Designing a minibinder for NADH-quinone oxidoreductase subunit C

The target was NADH-quinone oxidoreductase subunit C from the Terrabacteria group.

Target sequence: MSECAEQCIAIVREEYDGEILESGTMGQYEVVFSVPAEQIVQFATYIAKRGWWHLATITGQDLGEEIQMLYHFNAEEPPAVTIKAAVPKSDPRLPSITPQLPAATMYEREIFDLLGVQFEGHPRLERLVLSDDWPEGVYPLRLEELAKQAERDEEEKA

Starting binder: QRRRRRRRARLLRRILLRHIRYYLELAKSNSNDDKTAPRVRQNLRQLIIALKRFAKHDDDNEEVKEIIEEVEEEEKALQ

Structure prediction before any mutation:
Amino acid sequence: MSECAEQCIAIVREEYDGEILESGTMGQYEVVFSVPAEQIVQFATYIAKRGWWHLATITGQDLGEEIQMLYHFNAEEPPAVTIKAAVPKSDPRLPSITPQLPAATMYEREIFDLLGVQFEGHPRLERLVLSDDWPEGVYPLRLEELAKQAERDEEEKA
Amino acid sequence: QRRRRRRRARLLRRILLRHIRYYLELAKSNSNDDKTAPRVRQNLRQLIIALKRFAKHDDDNEEVKEIIEEVEEEEKALQ
Repeated sequence: MSECAEQCIAIVREEYDGEILESGTMGQYEVVFSVPAEQIVQFATYIAKRGWWHLATITGQDLGEEIQMLYHFNAEEPPAVTIKAAVPKSDPRLPSITPQLPAATMYEREIFDLLGVQFEGHPRLERLVLSDDWPEGVYPLRLEELAKQAERDEEEKA
Repeated sequence: QRRRRRRRARLLRRILLRHIRYYLELAKSNSNDDKTAPRVRQNLRQLIIALKRFAKHDDDNEEVKEIIEEVEEEEKALQ
């Protein structure tokens, strides 16, 4: 398993013509690549064509100054591939992969709702979960919202 | 309206629970990996916080109780 994951990294680094910021294994079953946000379409398309055709989900995390997206791809056999791309929290935008990989349609809309990331070129980037009466600027997975819950928990202990 | 807020809470809860379950499967598959387990647990904690803040609408939510217990069980596996 880990030999296959290391071989996967070597093959991708040899074949892919763009920039890979970091790569590594995540346990026995996952390989991780970090790429510049502006290359996300190019790299995700390459990964899908190379055999990781199944986009299982997209997740995201507020890191403070950046918001990080994680694109989780599967093949028929291990390892899975995770692509990381980060954008500035002050201007959180990157190209949508949906035009090339339509399975991303709803996943990108989820991240738009949860973290406020703009996916440029998405055919229908509208609120998916949060309705029109949801407060503007309130994103459930941003650190400022998580901190408000922590304050509430401390008050309940008092 | 009250019905819109309740429907929104249910939809958000469903999405957050799906993400939590995805990360729980990752944690179970990689439970002894020093690199994977800390990152996955951090993400699970953040998702649980968001669930409590925005998606826990009523007290009688068995799925929320079950998933919180499952996350706690996964963390105990290191002891």

Every structure and every effect on binding described here was computed, and none was measured.

The first trial changed Leu12 to Asn and Leu16 to Phe in the binder's first helix. Leu12 had rested against the target's Val129, while Leu16 grazed its Leu114 and Leu141. The variant ranked worse, and the starting design was kept. No reliable pose emerged, but a polar amide at position 12 probably suited this greasy patch poorly.

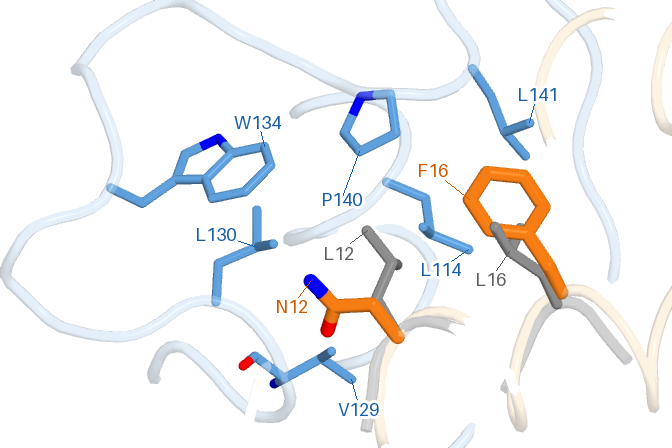
Leu12 to Asn and Leu16 to Phe overlaid on the earlier pose near Leu114, Val129 and Leu141, with old side chains gray, new ones orange and target residues blue. Dashes in these pictures mark polar contacts in a single prediction; only those that persist from model to model count as bonds in the text.

The second trial changed Leu11 to Tyr, Tyr23 to Phe and Leu26 to Glu in the same helix. The leucines had only brushed the target's Val129 and Glu30, respectively, and Tyr23 had hydrogen-bonded to its Thr59. Predicted affinity rose, making this the best design so far. In a shifted pose, Tyr11 hydrogen-bonded to the target's Glu110 and lay against Leu128 and Val129. Phe23 met the target's Gln61 and Leu70, and Glu26 touched its Met26 and formed a salt bridge with Lys84. Putting two marginal positions to work may have helped, though no single change could be credited.

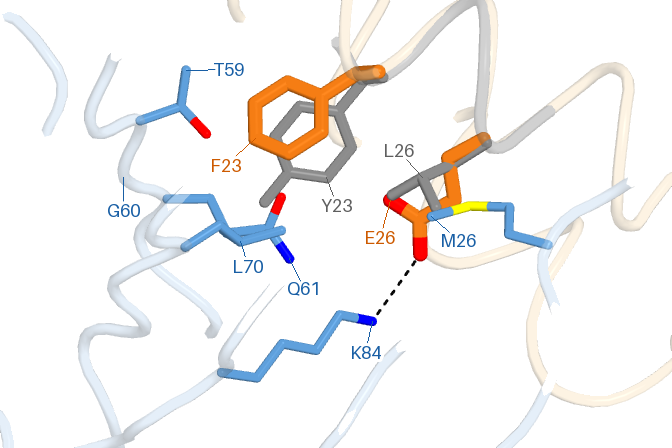
Tyr23 to Phe and Leu26 to Glu in the new pose, near the target's Met26, Thr59, Gln61, Leu70 and Lys84.

Next came Arg18 to His in the first helix and Lys56 to Glu in a binder loop. Arg18 had bonded to the target's Thr57 and Glu110, and Lys56 had paired with its Glu156. Predicted affinity fell sharply, and the model could not place the binder with confidence. Both changes removed a positive charge facing an acidic residue, a plausible cause.

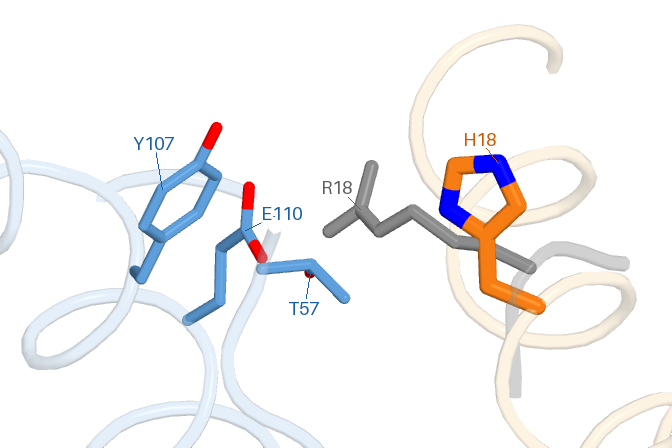
Arg18 to His beside the target's Thr57, Tyr107 and Glu110.

The fourth trial changed His19 to Thr and Tyr22 to Met. Both first-helix rings had lain on the target's strands, His19 touching Thr59 and hydrogen-bonding to the Gly60 backbone, and Tyr22 covering Thr57, Thr59 and His72. This pair was predicted to be strongly deleterious. It gave no trustworthy pose, perhaps because a short threonine and a flexible methionine could not replace two flat rings.

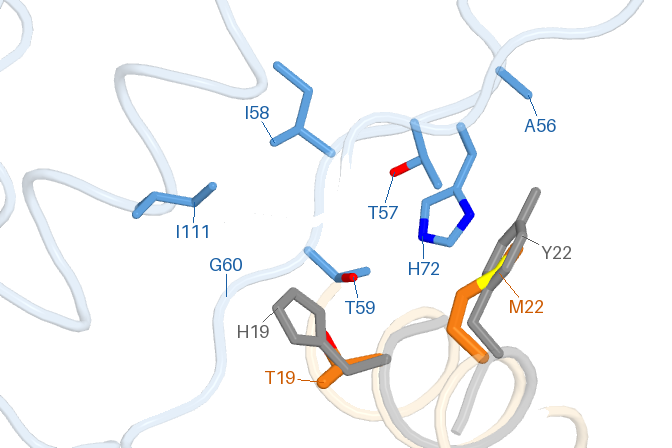
His19 to Thr and Tyr22 to Met over the target's Thr57, Thr59, Gly60 and His72.

In the binder's second helix, the fifth trial changed Asn43 to Arg and Leu47 to Asp. These had touched the target's Gln61 and Leu141, respectively. The result was far inferior by the score, and its pose was uncertain. Charged groups are costly to bury, and these probably sat badly beside the target's cluster of leucines.

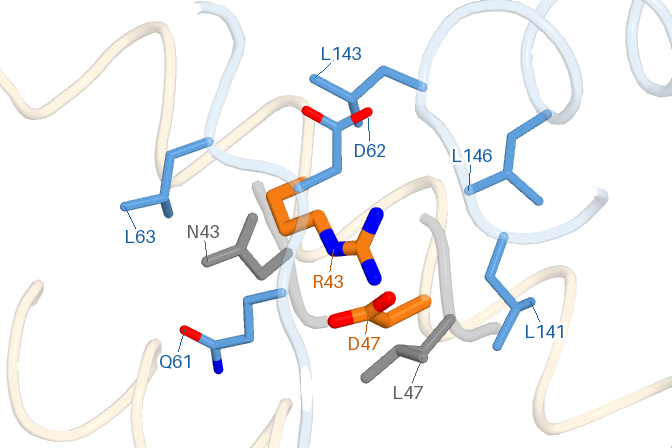
Asn43 to Arg and Leu47 to Asp near the target's Gln61, Leu141, Leu143 and Leu146.

The sixth trial changed only Arg53 to Phe. This second-helix arginine had hydrogen-bonded to the target's Gln149 and formed salt bridges with Asp153 and Glu156. Predicted binding was essentially unchanged, so Arg53 stayed. The phenylalanine leaned on the target's Trp134 and Gln149, and that packing may have offset the lost polar bonds.

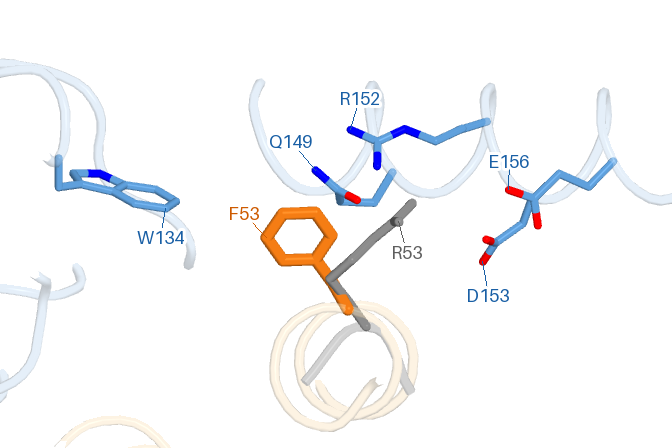
Arg53 to Phe among the target's Trp134, Gln149, Asp153 and Glu156.

The seventh trial changed Arg39 to Val, where the second helix touched Leu63 in a target loop. The change was predicted to be neutral and was not adopted. Valine still reached the target's Leu63, suggesting that arginine's length and charge had added little.

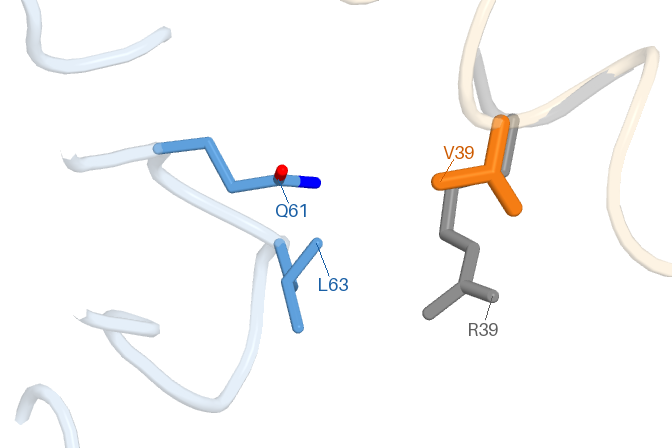
Arg39 to Val next to the target's Gln61 and Leu63.

The eighth trial changed Asn43 to Tyr and Gln46 to Leu. These polar second-helix residues had sat against the target's Gln61 and Leu146, respectively. Predicted binding improved, and both changes entered the best design so far. Tyr43 spread across the target's Gln61, Leu143 and Leu146 and hydrogen-bonded to the Leu141 backbone, while Leu46 kept the Leu146 contact. Together they probably matched the leucine-rich surface better. The binder's Tyr22 also traded the target's Thr57 and Thr59 for Met26 and a hydrogen bond to Glu30.

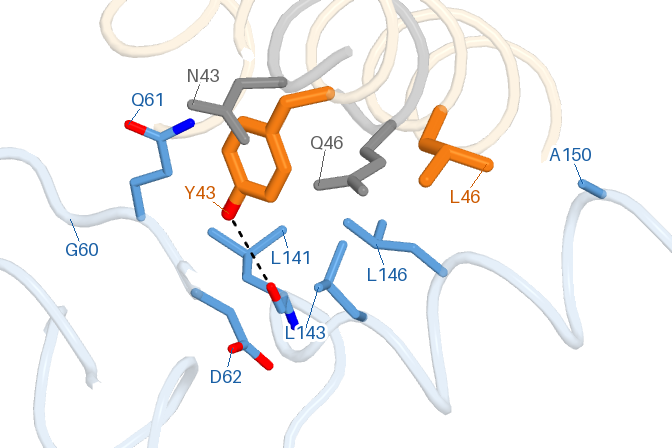
Asn43 to Tyr and Gln46 to Leu with the target's Gln61, Leu141, Leu143 and Leu146.

The ninth trial combined Glu26 to Gly with Arg39 to Met. Glu26 had contacted the target's Met26 and Lys84, and Arg39 its Leu63. The combination ranked worse. Met39 kept its predecessor's contact, but Gly26 lost the salt bridge and hardly reached the target. Since valine had been tolerated at position 39, the glycine, which also tends to destabilize helices, was the likelier cause.

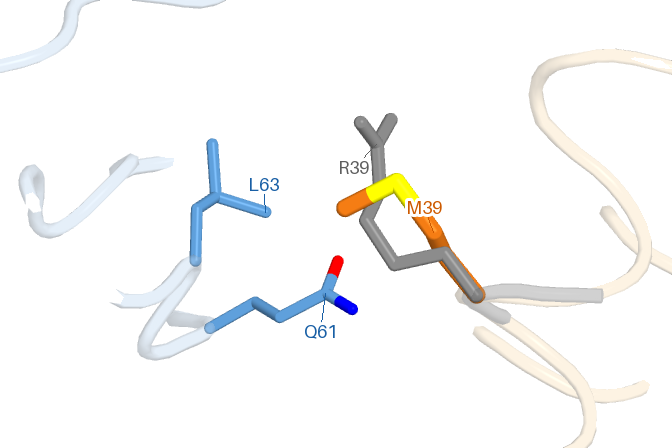
Arg39 to Met beside the target's Gln61 and Leu63.

The tenth trial changed Leu12 to Thr, Tyr43 to Glu and Arg53 to Ile. Leu12 had touched the target's Leu114 and Val129, Tyr43 its Gln61 and nearby leucines, and Arg53 the helix around its Gln149. Predicted binding was greatly reduced. Thr12 exchanged its packing for a hydrogen bond to the target's Val129 backbone, Glu43 merely skimmed Gly60 and Gln61, and Ile53 held only Gln149. Losing hydrophobic cover on both binder helices probably mattered most, as position 53 had already tolerated an uncharged residue.

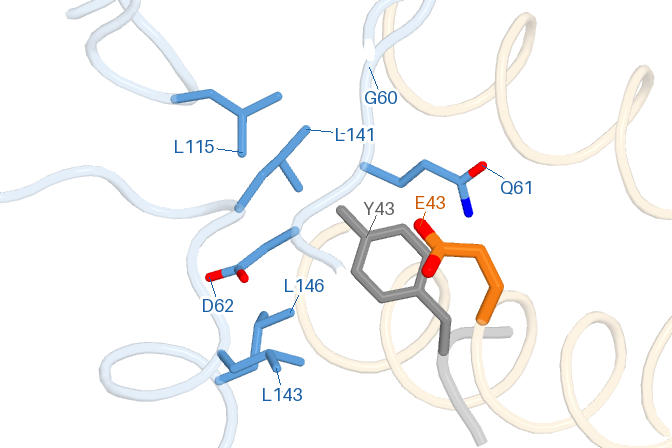
Tyr43 to Glu near the target's Gly60, Gln61, Leu141, Leu143 and Leu146.

The eleventh trial changed Leu12 to Tyr, Glu25 to Asp and Leu46 to Pro. Leu12 had lain on the target's Leu114 and Val129, Glu25 had grazed its Met26, and Leu46 had met its Leu146. Predicted affinity fell. Tyr12 kept the old partners and added the target's Pro140, Asp25 made no lasting contact, and Pro46 still touched Leu146. The contacts offered little explanation, though proline could have strained the second helix.

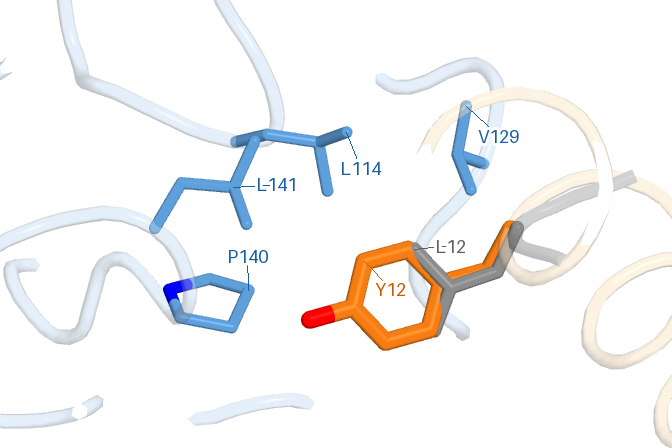
Leu12 to Tyr among the target's Leu114, Val129, Pro140 and Leu141.

The twelfth trial changed Tyr22 to Met and Glu26 to Arg. Tyr22 had covered the target's Met26, Leu70 and His72 and hydrogen-bonded to Glu30, while Glu26 had paired with its Lys84. This variant was inferior by the score. Met22 lay over the target's Thr57, Thr59 and His72 without that hydrogen bond. Arg26 gained a salt bridge to the target's Glu30 but brought a positive charge close to Lys84. Either the lost ring or the repulsion could have been responsible.

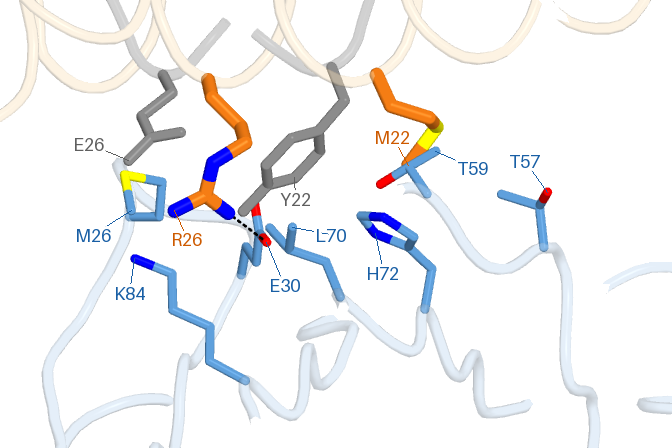
Tyr22 to Met and Glu26 to Arg near the target's Met26, Glu30, His72 and Lys84.

The thirteenth trial changed Lys56 to Phe, at the loop position that had formed a salt bridge with the target's Glu156. It ranked about level, and the lysine was retained. Phe56 found no stable partner, so the bridge seemed dispensable. That pointed toward Arg18 in the third trial, although a glutamate at position 56 could have added repulsion of its own.

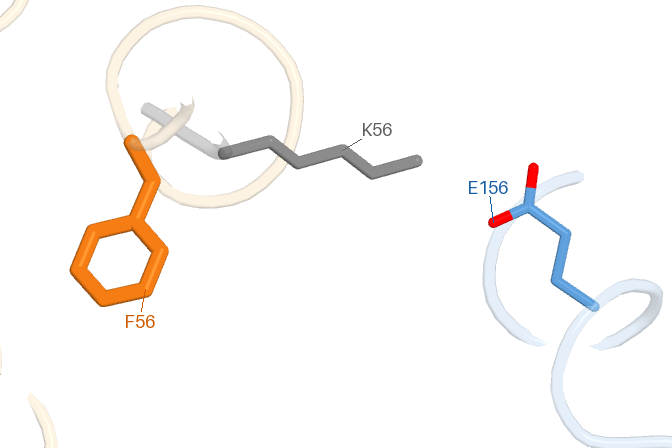
Lys56 to Phe with the target's Glu156.

The fourteenth trial changed Arg39 to Gln, again at the contact with the target's Leu63. The change was predicted to be beneficial, and the variant became the best design so far. Gln39 hydrogen-bonded to the backbone of the target's Leu63, and Tyr43 gained a contact with its Asp62. Arginine, valine and methionine had only pressed against this loop, so an amide able to bond to its backbone was the likely advantage.

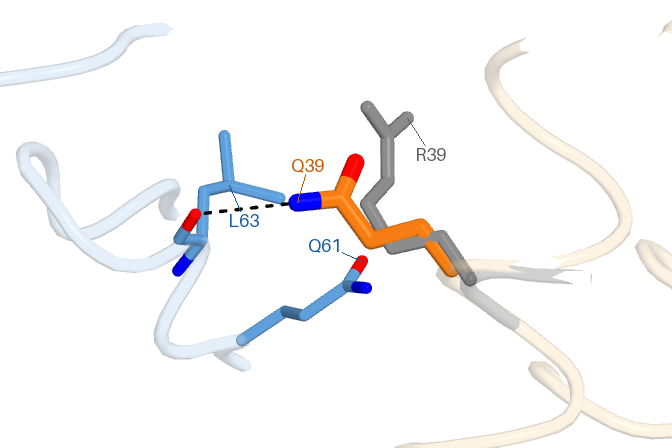
Arg39 to Gln alongside the target's Gln61 and Leu63.

The fifteenth trial changed His19 to Thr and Arg53 to Lys. His19 had touched the target's Thr59 and Leu141 and bonded to the Gly60 backbone, and Arg53 had engaged its Gln149, Arg152, Asp153 and Glu156. Predicted binding was reduced. Thr19 reached only the target's Thr59, and Lys53 only Gln149. Because phenylalanine had given up the salt bridges at position 53 without penalty, losing the histidine was the more likely cause.

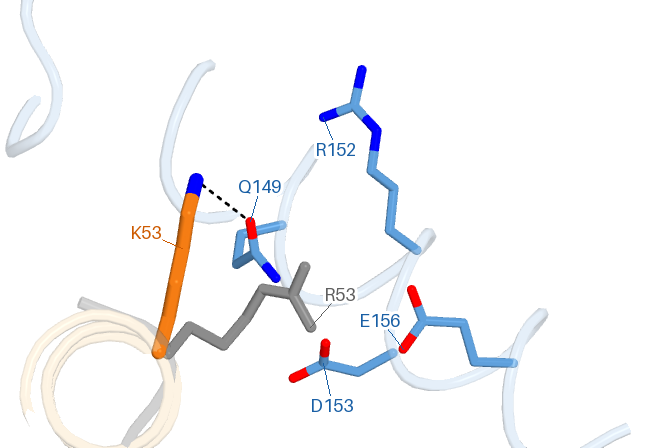
Arg53 to Lys facing the target's Gln149, Arg152, Asp153 and Glu156.

The sixteenth trial changed Val40 to Tyr, a second-helix position that had scarcely reached the target's Gln61. Predicted affinity dropped steeply. Tyr40 did settle against that glutamine, but the binder's Tyr22 lost its hold on the target's Met26 and Glu30. The bulky ring may have crowded the site and displaced the neighboring helix.

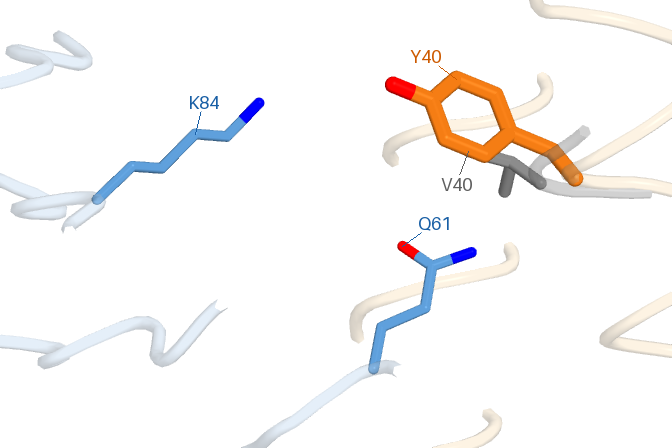
Val40 to Tyr near the target's Gln61 and Lys84.

The seventeenth trial changed Phe23 to Leu, Glu26 to Arg and Phe54 to Met. Phe23 had rested on the target's Gln61 and Leu70, Glu26 had paired with its Lys84, and Phe54, in the second helix, had brushed its Pro140 and Gln149. The design ranked worse. Leu23 no longer reached the target's Leu70, and Met54 had no consistent contact. Arg26 hydrogen-bonded to the target's Gln68 but again sat near Lys84, so repulsion was a recurring suspect.

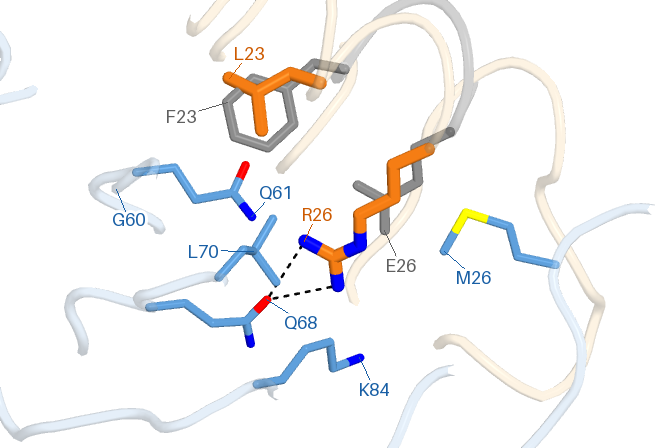
Phe23 to Leu and Glu26 to Arg around the target's Gln61, Gln68, Leu70 and Lys84.

The eighteenth trial changed Ile15 to Phe, Arg18 to Tyr and Lys56 to Pro. Ile15 had nestled against the target's Glu110, Leu114 and Val129, Arg18 had bonded to its Thr57 and Glu110, and Lys56 had by then only grazed its Glu156. The set was predicted to be highly deleterious. Phe15 reached the target's Ile111 and Leu141 but left Val129, Tyr18 lay on its Thr57, Thr59 and His72, and Pro56 made no steady contact. Both Arg18's salt bridge and Tyr11's hydrogen bond to the target's Glu110 disappeared, and the new packing apparently could not compensate.

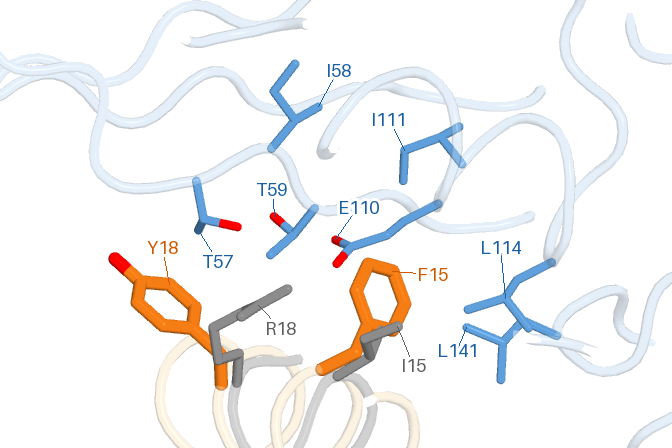
Ile15 to Phe and Arg18 to Tyr near the target's Thr57, Thr59, Glu110, Ile111 and Leu114.

The best design overall came from the fourteenth trial and carried Tyr11, Phe23, Glu26, Gln39, Tyr43 and Leu46. It ranked far better than the start, with a confidently predicted interface.

Final binder: QRRRRRRRARYLRRILLRHIRYFLEEAKSNSNDDKTAPQVRQYLRLLIIALKRFAKHDDDNEEVKEIIEEVEEEEKALQ

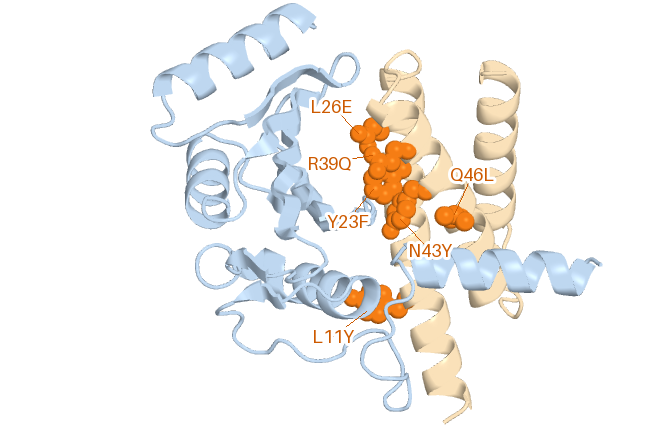
The final complex, with the target pale blue, the binder pale orange and side chains that differ from the start as orange spheres.

On the binder's first helix, the predictions favored Leu12 and Ile15 against the target's Leu114 and Val129, with Tyr11 and Arg18 as partners for its Glu110. They favored rings at positions 19, 22 and 23 across the target's strands, and an acid at 26 facing its Lys84. On the second helix, they favored glutamine at 39 for the target's Leu63 backbone, and Tyr43, Leu46 and Leu47 over the patch around its Leu146. Binder positions 53 and 56 looked more forgiving, each accepting phenylalanine.

The predictions disfavored a bulky ring at binder position 40. With less certainty, because these changes came in groups, they also disfavored small polar residues at 12 and 19, loss of Arg18, arginine or glycine at 26, charges at 43 and 47, and proline within the second helix.